Editing an antibody Fv against a bacterial SRPBCC family protein

The target is a bacterial SRPBCC family protein: MAHGEASVLIRRPAKEILDFVMDLQRYREVDDKIGPIRWLQREGDTVTFRFRPRLLGLPGPSTTQRVVRTGDERIDITPVPSWQDRILRFKGTFTCADHPDGTVVTRRLDFDFSRPLAVALDSVVTRWLGGDVPRELAAVKARLEG

The starting binder is an antibody Fv: VH: QVQLQQSGAELVRPGTSVKISCKASGYTFTDYDMGWVKQRPGHGLEWIGDIDPEDGDTNYNEKFKGKATLTADTSSSTAYMQLSSLTSEDSAVYFCATTYKGGKYWGQGTTLTVSS VL: DIQMTQSSSSFSVSLGDRTTITCKASEDVFSYLAWFQQKPGNAPRLLISGTNILQTGVPSRFSGSGSGKDYTLSITSLQTEDVATYYCQQTNGPSPTFGGGTKLEIK

The two are predicted to dock like this:
């Protein structure tokens, strides 16, 4: 399993941060893993969207993901079930913790590749995420605090 | 500059089929969906469906399933809409529109007249 | 499908006046709403996206507002070139839909 995790202090309330993450047309401006969005549907605290993902800087086949917000605490991101689950499943989260100077945001991604692909990709993707996730969070911090 | 150039007007008989083309230039054709819209006098604008040119995936308005078939040729950057089993209710102006820049760019329209 | 209703099919308005065109959705569209202008013989022209984002080249006398199910297009200081039919469009989901259109006429 490949994974990436980072945390950053953002000098904004958790509500404002998670409002920004849920605005995926804006959020993709700071997250290069989200390519073109084909459609997006919001229903309450859930957004379902279809887009072209990018991993290792390379485009992949279009996928549909469900983004679920729980209050001012967290966002959970899971794939809508599809044939792609046989090749790759992923899980994403944003979690918020209070801090005297704002909010500590933890971003985590997990990628579960099929066994043949896992042999080739787990360490490469994990290494790449070690750079990408902190860069994503720094971009979020810059956008919101600027 | 972005352009969507549609094929010319069509005059056809009921019961036949027609294929309308939409040639894209000035942006990456395969990165964005191509949508199709029908306009009849007094009926406003109706979204027919859209196609992802990269993999051919389509999404249709239920009212047009079985009537319209959307395809794309990435080598020529051209989207196509075929309308089958034509009736007088299919007489309209048909537009293509790309999702590039949020629907800013539309073709010039293709007038279809279905007459006996 | 989300139904979009434009309650007025036409308005007669004097030059220089302020005009408001309304659009109501059957369910919340979360500000995923666009406004188009169409003159006879032409393709629709995108004026406003995302409820209130004015497109490049569109005069500042056009503005958009709204939230939830209720959206408006405002034209201040109406000009002769603004005579057209105006359509709203929602894009919240895979099946976008248009309102029925509102034709703007000069008194």
């Amino acid at each position: 399993m490949a994974h990436g995790e980072a945390s950053v202090l953002i000098r904004r309330p958790a509500k404002e941060i998670l409002d920004f993450v849920m605005d995926l047309q804006r959020y993709r401006e700071v997250d290069d893993k989200i390519g073109p969005i084909r459609w997006l549907q919001r229903e309450g605290d859930t957004v379902t969207f279809r887009f072209r993902p990018r991993l290792l800087g390379l485009p992949g086949p279009s996928t549909t993901q469900r983004v679920v917000r729980t209050g001012d605490e967290r966002i959970d991101i899971t794939p809508v079930p599809s044939w792609q689950d046989r090749i790759l499943r992923f899980k994403g989260t944003f979690t918020c913790a209070d801090h005297p100077d704002g909010t500590v945001v933890t971003r985590r991604l997990d990628f579960d590749f099929s066994r043949p692909l896992a042999v080739a990709l787990d360490s490469v993707v994990t290494r790449w995420l070690g750079g990408d996730v902190p860069r994503e969070l720094a971009a979020v911090k810059a956008r919101l605090e600027g | 500059q972005v352009q969507l150039q549609q094929s010319g007007a069509e005059l056809v008989r009921p019961g036949t089929s027609v294929k309308i083309s939409c040639k894209a230039s000035g942006y990456t054709f395969t990165d964005y969906d191509m949508g199709w819209v029908k306009q009849r006098p007094g009926h406003g604008l109706e979204w027919i469906g859209d196609i992802d040119p990269e993999d051919g995936d389509t999404n249709y308005n239920e009212k047009f399933k079985g009537k319209a078939t959307l395809t794309a040729d990435t080598s020529s950057s051209t989207a196509y809409m075929q309308l089958s089993s034509l009736t007088s209710e299919d007489s309209a102006v048909y537009f293509c529109a790309t999702t590039y820049k949020g629907g800013k760019y539309w073709g010039q329209g293709t007038t279809l007249t279905v007459s006996s | 499908d989300i139904q979009m209703t434009q309650s007025s099919s036409s308005f007669s308005v004097s030059l220089g006046d302020r005009t408001t065109i309304t659009c109501k959705a059957s369910e919340d569209v979360f500000s995923y709403l666009a406004w188009f202008q169409q003159k006879p013989g032409n393709a629709p022209r995108l004026l406003i996206s995302g409820t209130n984002i004015l497109q490049t080249g569109v005069p500042s006398r056009f503005s958009g507002s709204g939230s939830g199910k209720d959206y408006t297009l405002s034209i201040t200081s109406l000009q002769t070139e603004d005579v057209a039919t105006y359509y709203c469009q929602q894009t919240n989901g895979p099946s976008p839909t248009f309102g029925g259109g509102t034709k703007l006429e000069i008194k």

Residues are numbered sequentially along each chain, and binder residues are marked heavy or light. The site is a stretch of target strands and loops rich in arginine. Acidic residues of heavy CDR-H1 and CDR-H2 face target Arg38, Arg50 and Arg52, while light CDR-L1 and CDR-L3 lie along target Trp39 to Glu43. All structures and binding changes here are computed, not measured. Each candidate is compared with the template, the best design up to that point.

For the candidate carrying heavy p.Glu54Phe, predicted association with the target is favored over the starting design. The glutamate formed a salt bridge with target Arg52. The phenylalanine still rests on that arginine and also reaches target Pro59 and Gly60, although heavy Asp52 loses its salt bridge to target Arg38. A flat ring can cover both an arginine and a proline, which plausibly outweighs the lost charge pairing. This candidate becomes the template.

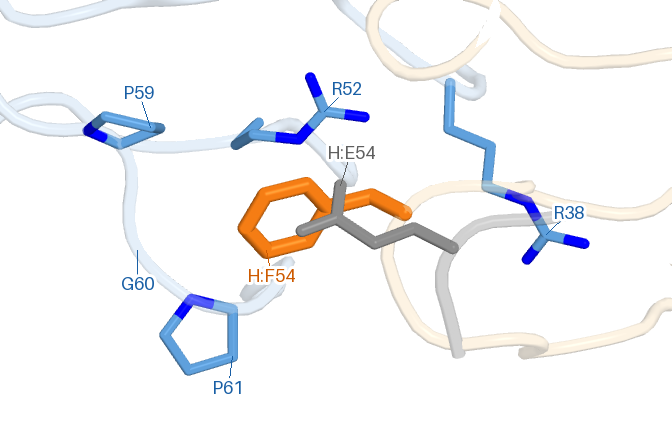
Heavy p.Glu54Phe near target Arg52, Pro59 and Gly60, with the old side chain gray, the new one orange and target residues blue. Only one of the repeated predictions is pictured each time, with dashes for its possible hydrogen bonds; the text follows the consensus of the predictions, so the two can differ.

Light p.Phe30Gln is predicted to bind far worse. The phenylalanine lay across target Arg42, Glu43 and Gly44, and with glutamine the complex cannot be modelled reliably. A flexible amide may be a poor substitute for the ring's broad face. The template stays.

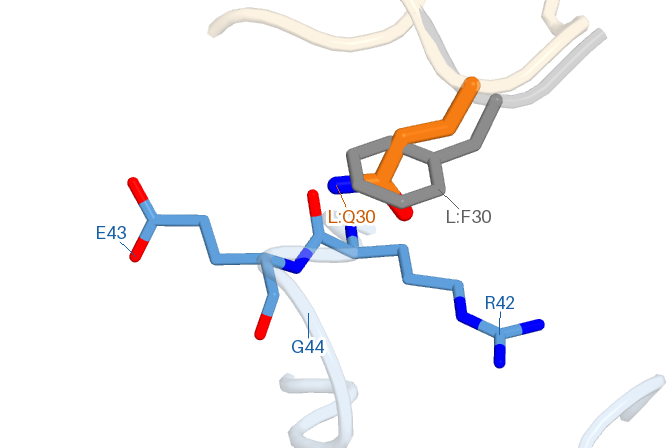
Light p.Phe30Gln, laid onto the earlier design's pose, by target Arg42, Glu43 and Gly44.

Relative to the template, heavy p.Thr30Trp and p.Asp52Leu together make a better predicted binder. Heavy position 30 exchanges a backbone hydrogen bond to target Arg52 for packing against it. Heavy position 52 gives up a salt bridge to target Arg52 and a hydrogen bond to Ser62 but stays against Arg38. Heavy Asp55 and Asp57 now engage target Ser62, while light Phe30 slips off Gly44. Added nonpolar surface may help, though neither edit can be credited alone. Both are carried forward.

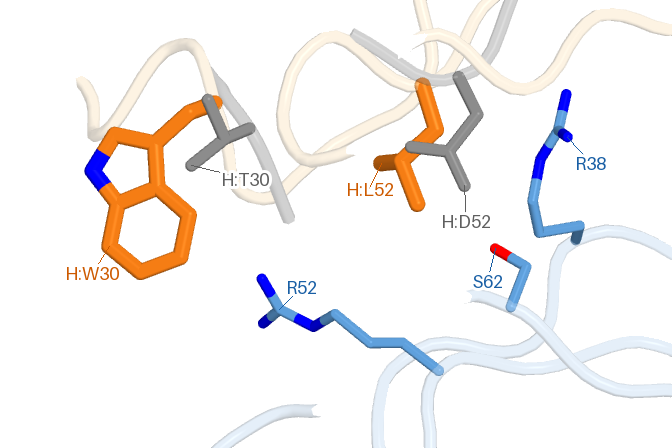
Heavy p.Asp52Leu and p.Thr30Trp with target Arg38, Arg52 and Ser62.

Combining heavy p.Phe54Thr with light p.Pro94Leu likely disfavors complex formation. The threonine hydrogen-bonds to target Arg52 but falls short of Pro59, and the leucine touches target Trp39 as the proline did. Heavy Asp57 loses its packing on target Ser62, and new contacts from light Tyr32 to target Asp23 and Gln25 do not rescue the candidate. Lost coverage of the Pro59 loop is a possible cause. Neither edit is kept.

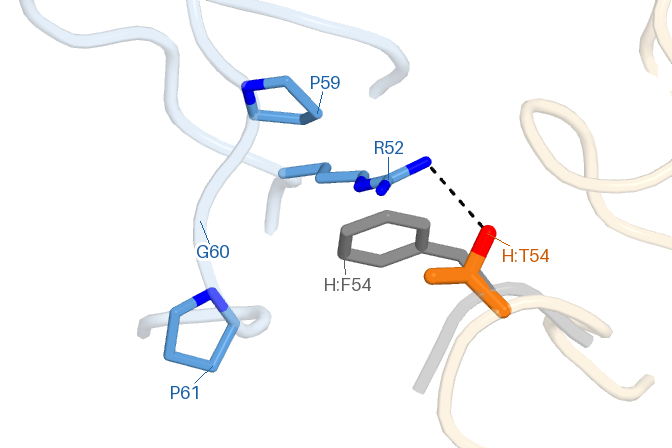
Heavy p.Phe54Thr beside target Arg52, Pro59 and Gly60.

With light p.Phe30Leu and p.Gly93Arg, the predicted binding outlook is strongly negative. No dependable pose emerges. The edits remove the ring over target Arg42 and Glu43 and alter the glycine whose backbone hydrogen-bonds to that of target Leu40. Such close backbone pairing may leave little room for arginine, whose charge also seems ill suited to this basic site. Either edit could be responsible, and both are dropped.

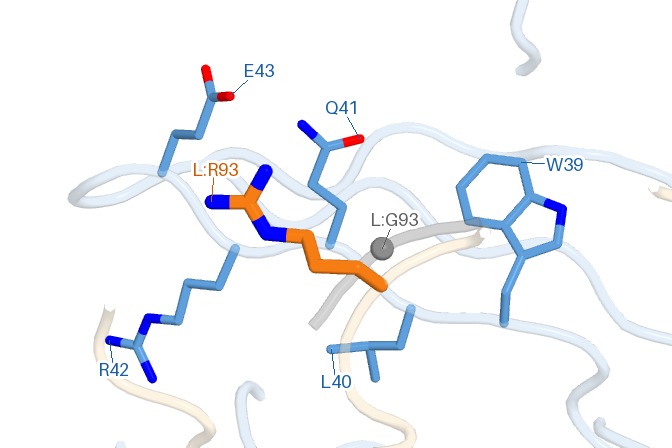
Light p.Gly93Arg along target Trp39 to Glu43.

The candidate with heavy p.Leu52Thr and p.Phe54Met is expected to bind less strongly than the template. The threonine replaces packing on target Arg38 with a hydrogen bond, and the methionine keeps the ring's partners, target Arg52 and Pro59. Heavy Trp30 gains a backbone hydrogen bond to target Arg52, while heavy Asp57 loses its packing on Ser62. The contacts do not clearly explain the decline, though a flexible methionine may fit less snugly than a ring. The template is unchanged.

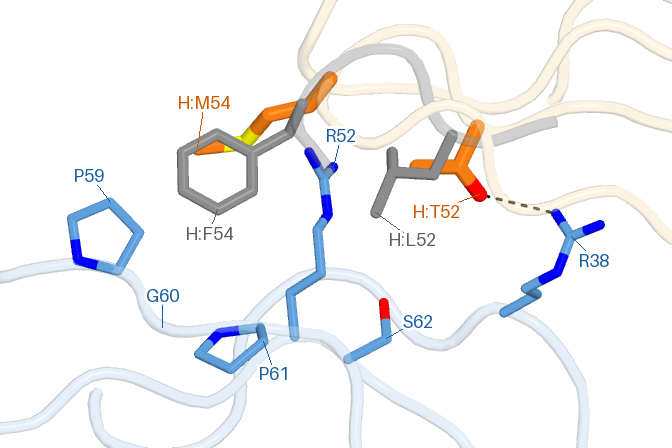
Heavy p.Phe54Met and p.Leu52Thr among target Arg38, Arg52, Pro59 and Ser62.

For heavy p.Phe54Pro with light p.Pro94Leu, modelled association is disfavored relative to the template. The new heavy proline touches target Arg52 but not Pro59, and heavy Asp31 loses its salt bridge to Arg52. The light leucine again stays on target Trp39. Shorter reach at heavy position 54 could account for this, but the leucine is never tested alone and may share the blame. Both edits are set aside.

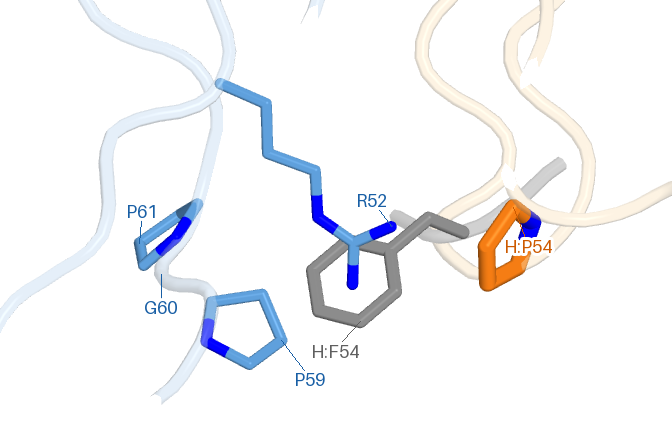
Heavy p.Phe54Pro next to target Arg52, Pro59 and Gly60.

The computed call on heavy p.Asp33Thr with light p.Gly93Ile is far worse. The aspartate packed against target Arg38 and paired with its charge, which threonine cannot do. The isoleucine puts a branched side chain where the backbone meets target Leu40. The candidate has no trustworthy pose, so lost charge and crowding remain untested explanations. The template stays.

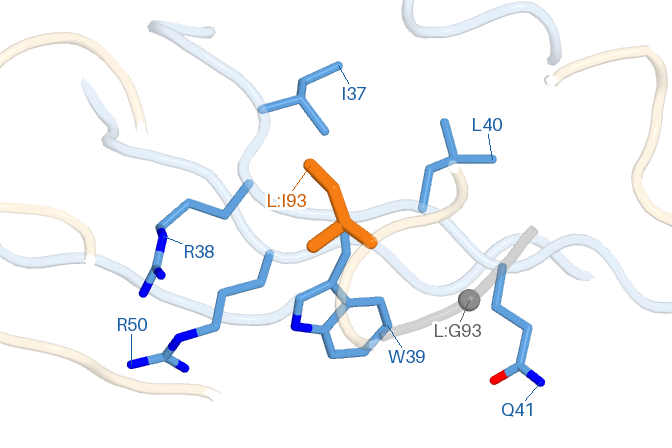
Light p.Gly93Ile, laid onto the earlier design's pose, near target Arg38, Trp39 and Leu40.

Light p.Thr91Phe makes an about equivalent predicted binder. Old and new side chains alike only graze target Leu40, so the ring apparently finds little surface to cover. The edit is not adopted.

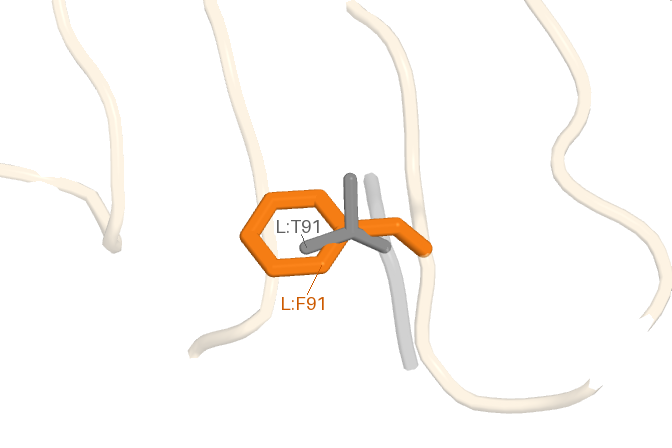
Light p.Thr91Phe, with no target residue close enough to be drawn.

Heavy p.Asp55Asn with light p.Phe30Val likely disfavors complex formation by a wide margin. The aspartate hydrogen-bonded to target Ser62, including its backbone, and the phenylalanine covered target Arg42 and Glu43. The new pose is too uncertain to read. Losing the ring fits the earlier results at light position 30, but neutralizing the aspartate may also matter. Neither edit is retained.

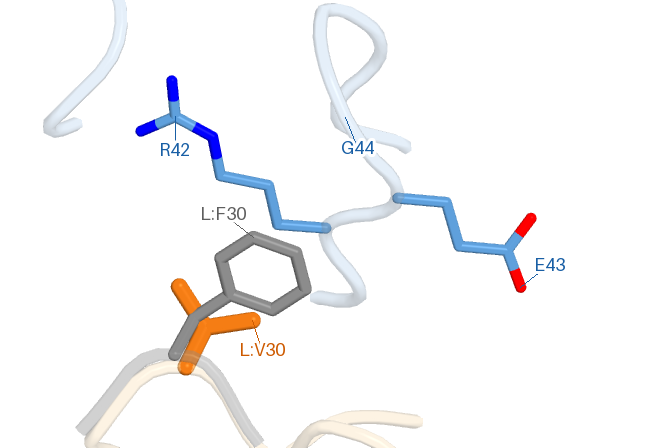
Light p.Phe30Val facing target Arg42, Glu43 and Gly44.

For heavy p.Asp57Tyr with light p.Pro94Tyr, the computed outlook is strongly negative. Heavy Tyr57 keeps the backbone hydrogen bond to target Arg38 and packs against Arg38 and Arg50, but the salt bridges to them vanish, as does contact with Ser62. Light Tyr94 remains on target Trp39. Heavy Phe54 leaves target Pro59, and light Tyr32 picks up Asp23 and Gln25. These arginines may need a countercharge more than a ring, though the edits are not separated. The template stands.

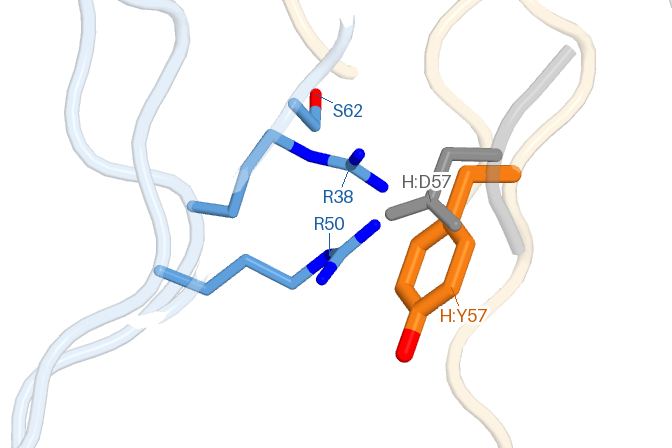
Heavy p.Asp57Tyr with target Arg38, Arg50 and Ser62.

The candidate with heavy p.Ile51Leu and light p.Phe30Tyr is expected to bind more strongly than the template. Heavy position 51 hardly meets target Arg38 before or after. The tyrosine preserves the ring's packing on target Arg42 and Glu43, extends it to Gly44 and hydrogen-bonds to the Gly44 backbone. The visible gain lies at the tyrosine, although a contribution from the leucine cannot be excluded. Both edits enter the template.

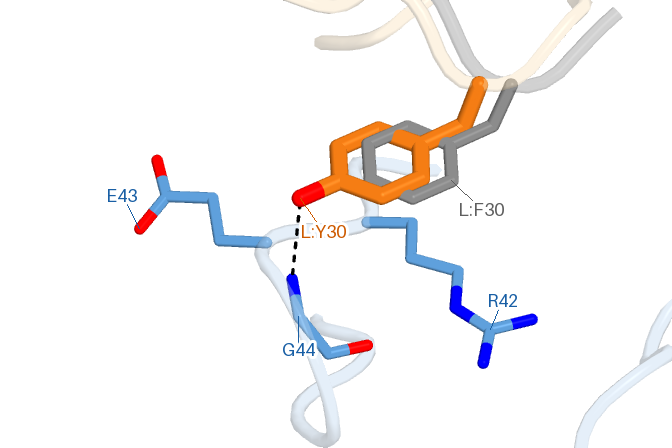
Light p.Phe30Tyr against target Arg42, Glu43 and Gly44.

With heavy p.Asp50Ser and p.Phe54Leu, predicted association is less favorable than for the template. The aspartate formed a salt bridge with target Arg38, whereas the serine has no lasting partner. The leucine holds target Arg52 but lets go of Pro59 and Gly60. Heavy Asp55 and Asp57 also loosen their hold on target Ser62, while heavy Tyr32 gains contact with Pro36. Lost charge and reduced coverage could both contribute. The edits are discarded.

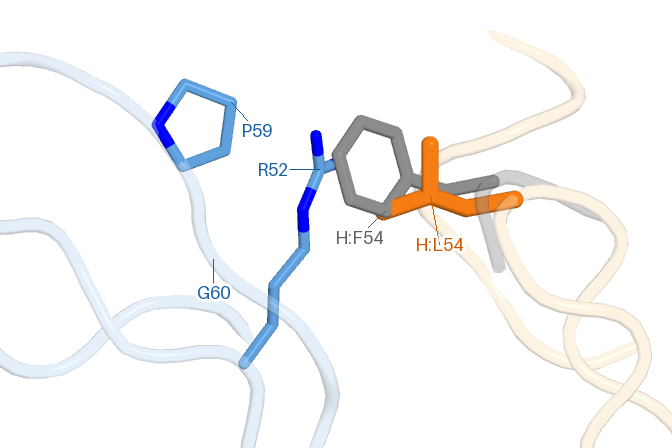
Heavy p.Phe54Leu near target Arg52, Pro59 and Gly60.

Light p.Tyr30Asn is predicted to be far worse. The asparagine touches target Arg42 and hydrogen-bonds to its backbone, but the tyrosine's contacts with Glu43 and Gly44 are gone. As a lone edit, it suggests that a hydrogen bond cannot stand in for the ring here. The template keeps its tyrosine.

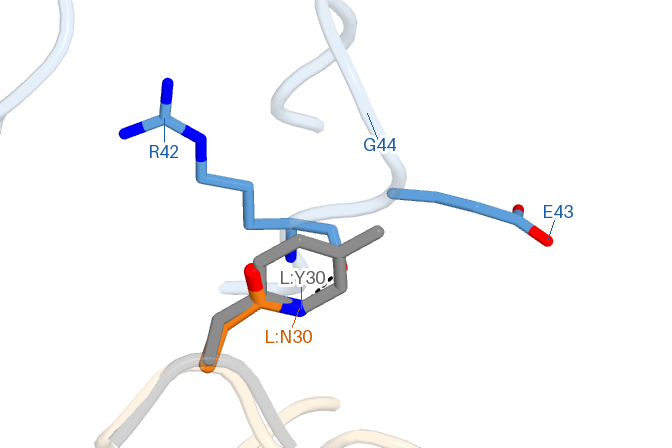
Light p.Tyr30Asn beside target Arg42, Glu43 and Gly44.

Relative to the template, light p.Asn92Asp and p.Gly93Pro make a much poorer predicted binder. The aspartate forms a salt bridge with target Arg42 but gives up the asparagine's packing on Gln41 and hydrogen bond to the Arg42 backbone. The proline, which has no backbone NH, loses the bond to target Leu40 and sits against Ile37, Arg38 and Trp39. The heavy chain shifts too, gaining target Pro36, Arg54 and Pro59 contacts while heavy Asp33 loses packing on Arg38 and heavy Asp55 releases Ser62. Disrupted backbone pairing may be what moves the pose. Neither edit is kept.

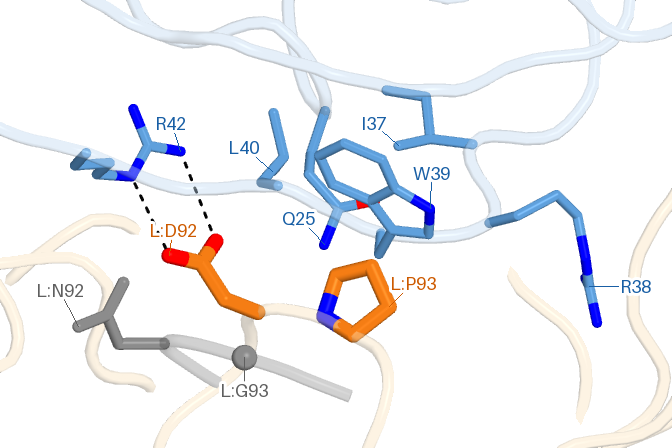
Light p.Gly93Pro and p.Asn92Asp, with the old binder laid onto the new pose, near target Arg38, Trp39, Leu40 and Arg42.

The best design carries heavy p.Thr30Trp, p.Ile51Leu, p.Asp52Leu and p.Glu54Phe, plus light p.Phe30Tyr. It is predicted to bind far better than the start, with a confidently modelled interface: VH: QVQLQQSGAELVRPGTSVKISCKASGYTFWDYDMGWVKQRPGHGLEWIGDLLPFDGDTNYNEKFKGKATLTADTSSSTAYMQLSSLTSEDSAVYFCATTYKGGKYWGQGTTLTVSS VL: DIQMTQSSSSFSVSLGDRTTITCKASEDVYSYLAWFQQKPGNAPRLLISGTNILQTGVPSRFSGSGSGKDYTLSITSLQTEDVATYYCQQTNGPSPTFGGGTKLEIK

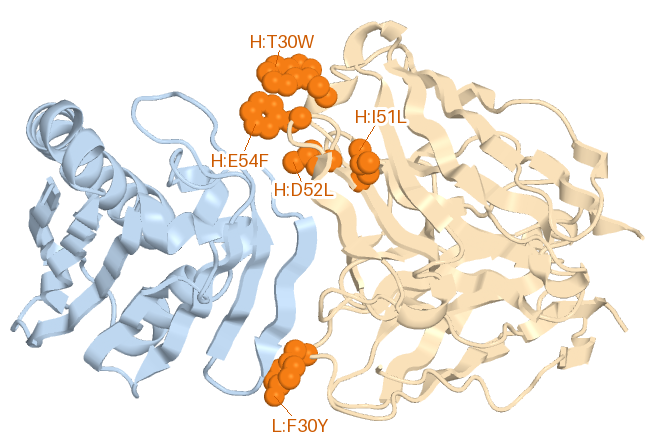
The final complex, with the target pale blue, the binder pale orange and side chains that differ from the start as orange spheres.

For this target, the predictions favor well-placed aromatic rings flanking an acidic patch. Light position 30 wants a ring over target Arg42 to Gly44, with tyrosine in the best design. Heavy position 54 does best with phenylalanine across target Arg52, Pro59 and Gly60. The favored design keeps heavy Asp33, Asp50 and Asp57 around target Arg38 and Arg50, heavy Asp31 at Arg52 and heavy Asp55 at Ser62, with heavy Leu52 adding nonpolar packing on Arg38. Heavy Trp30 and Leu51 have no firm final contacts, so their value is uncertain.

The predictions also favor leaving light Asn92, Gly93 and Pro94 in place along target Trp39 to Arg42. They argue against nonaromatic residues at light position 30 or heavy position 54, any tested replacement of light Gly93, and removing the charge from heavy Asp33, Asp50, Asp55 or Asp57. Most of these warnings rest on paired edits, and the preference for a ring at light position 30 has the most direct support.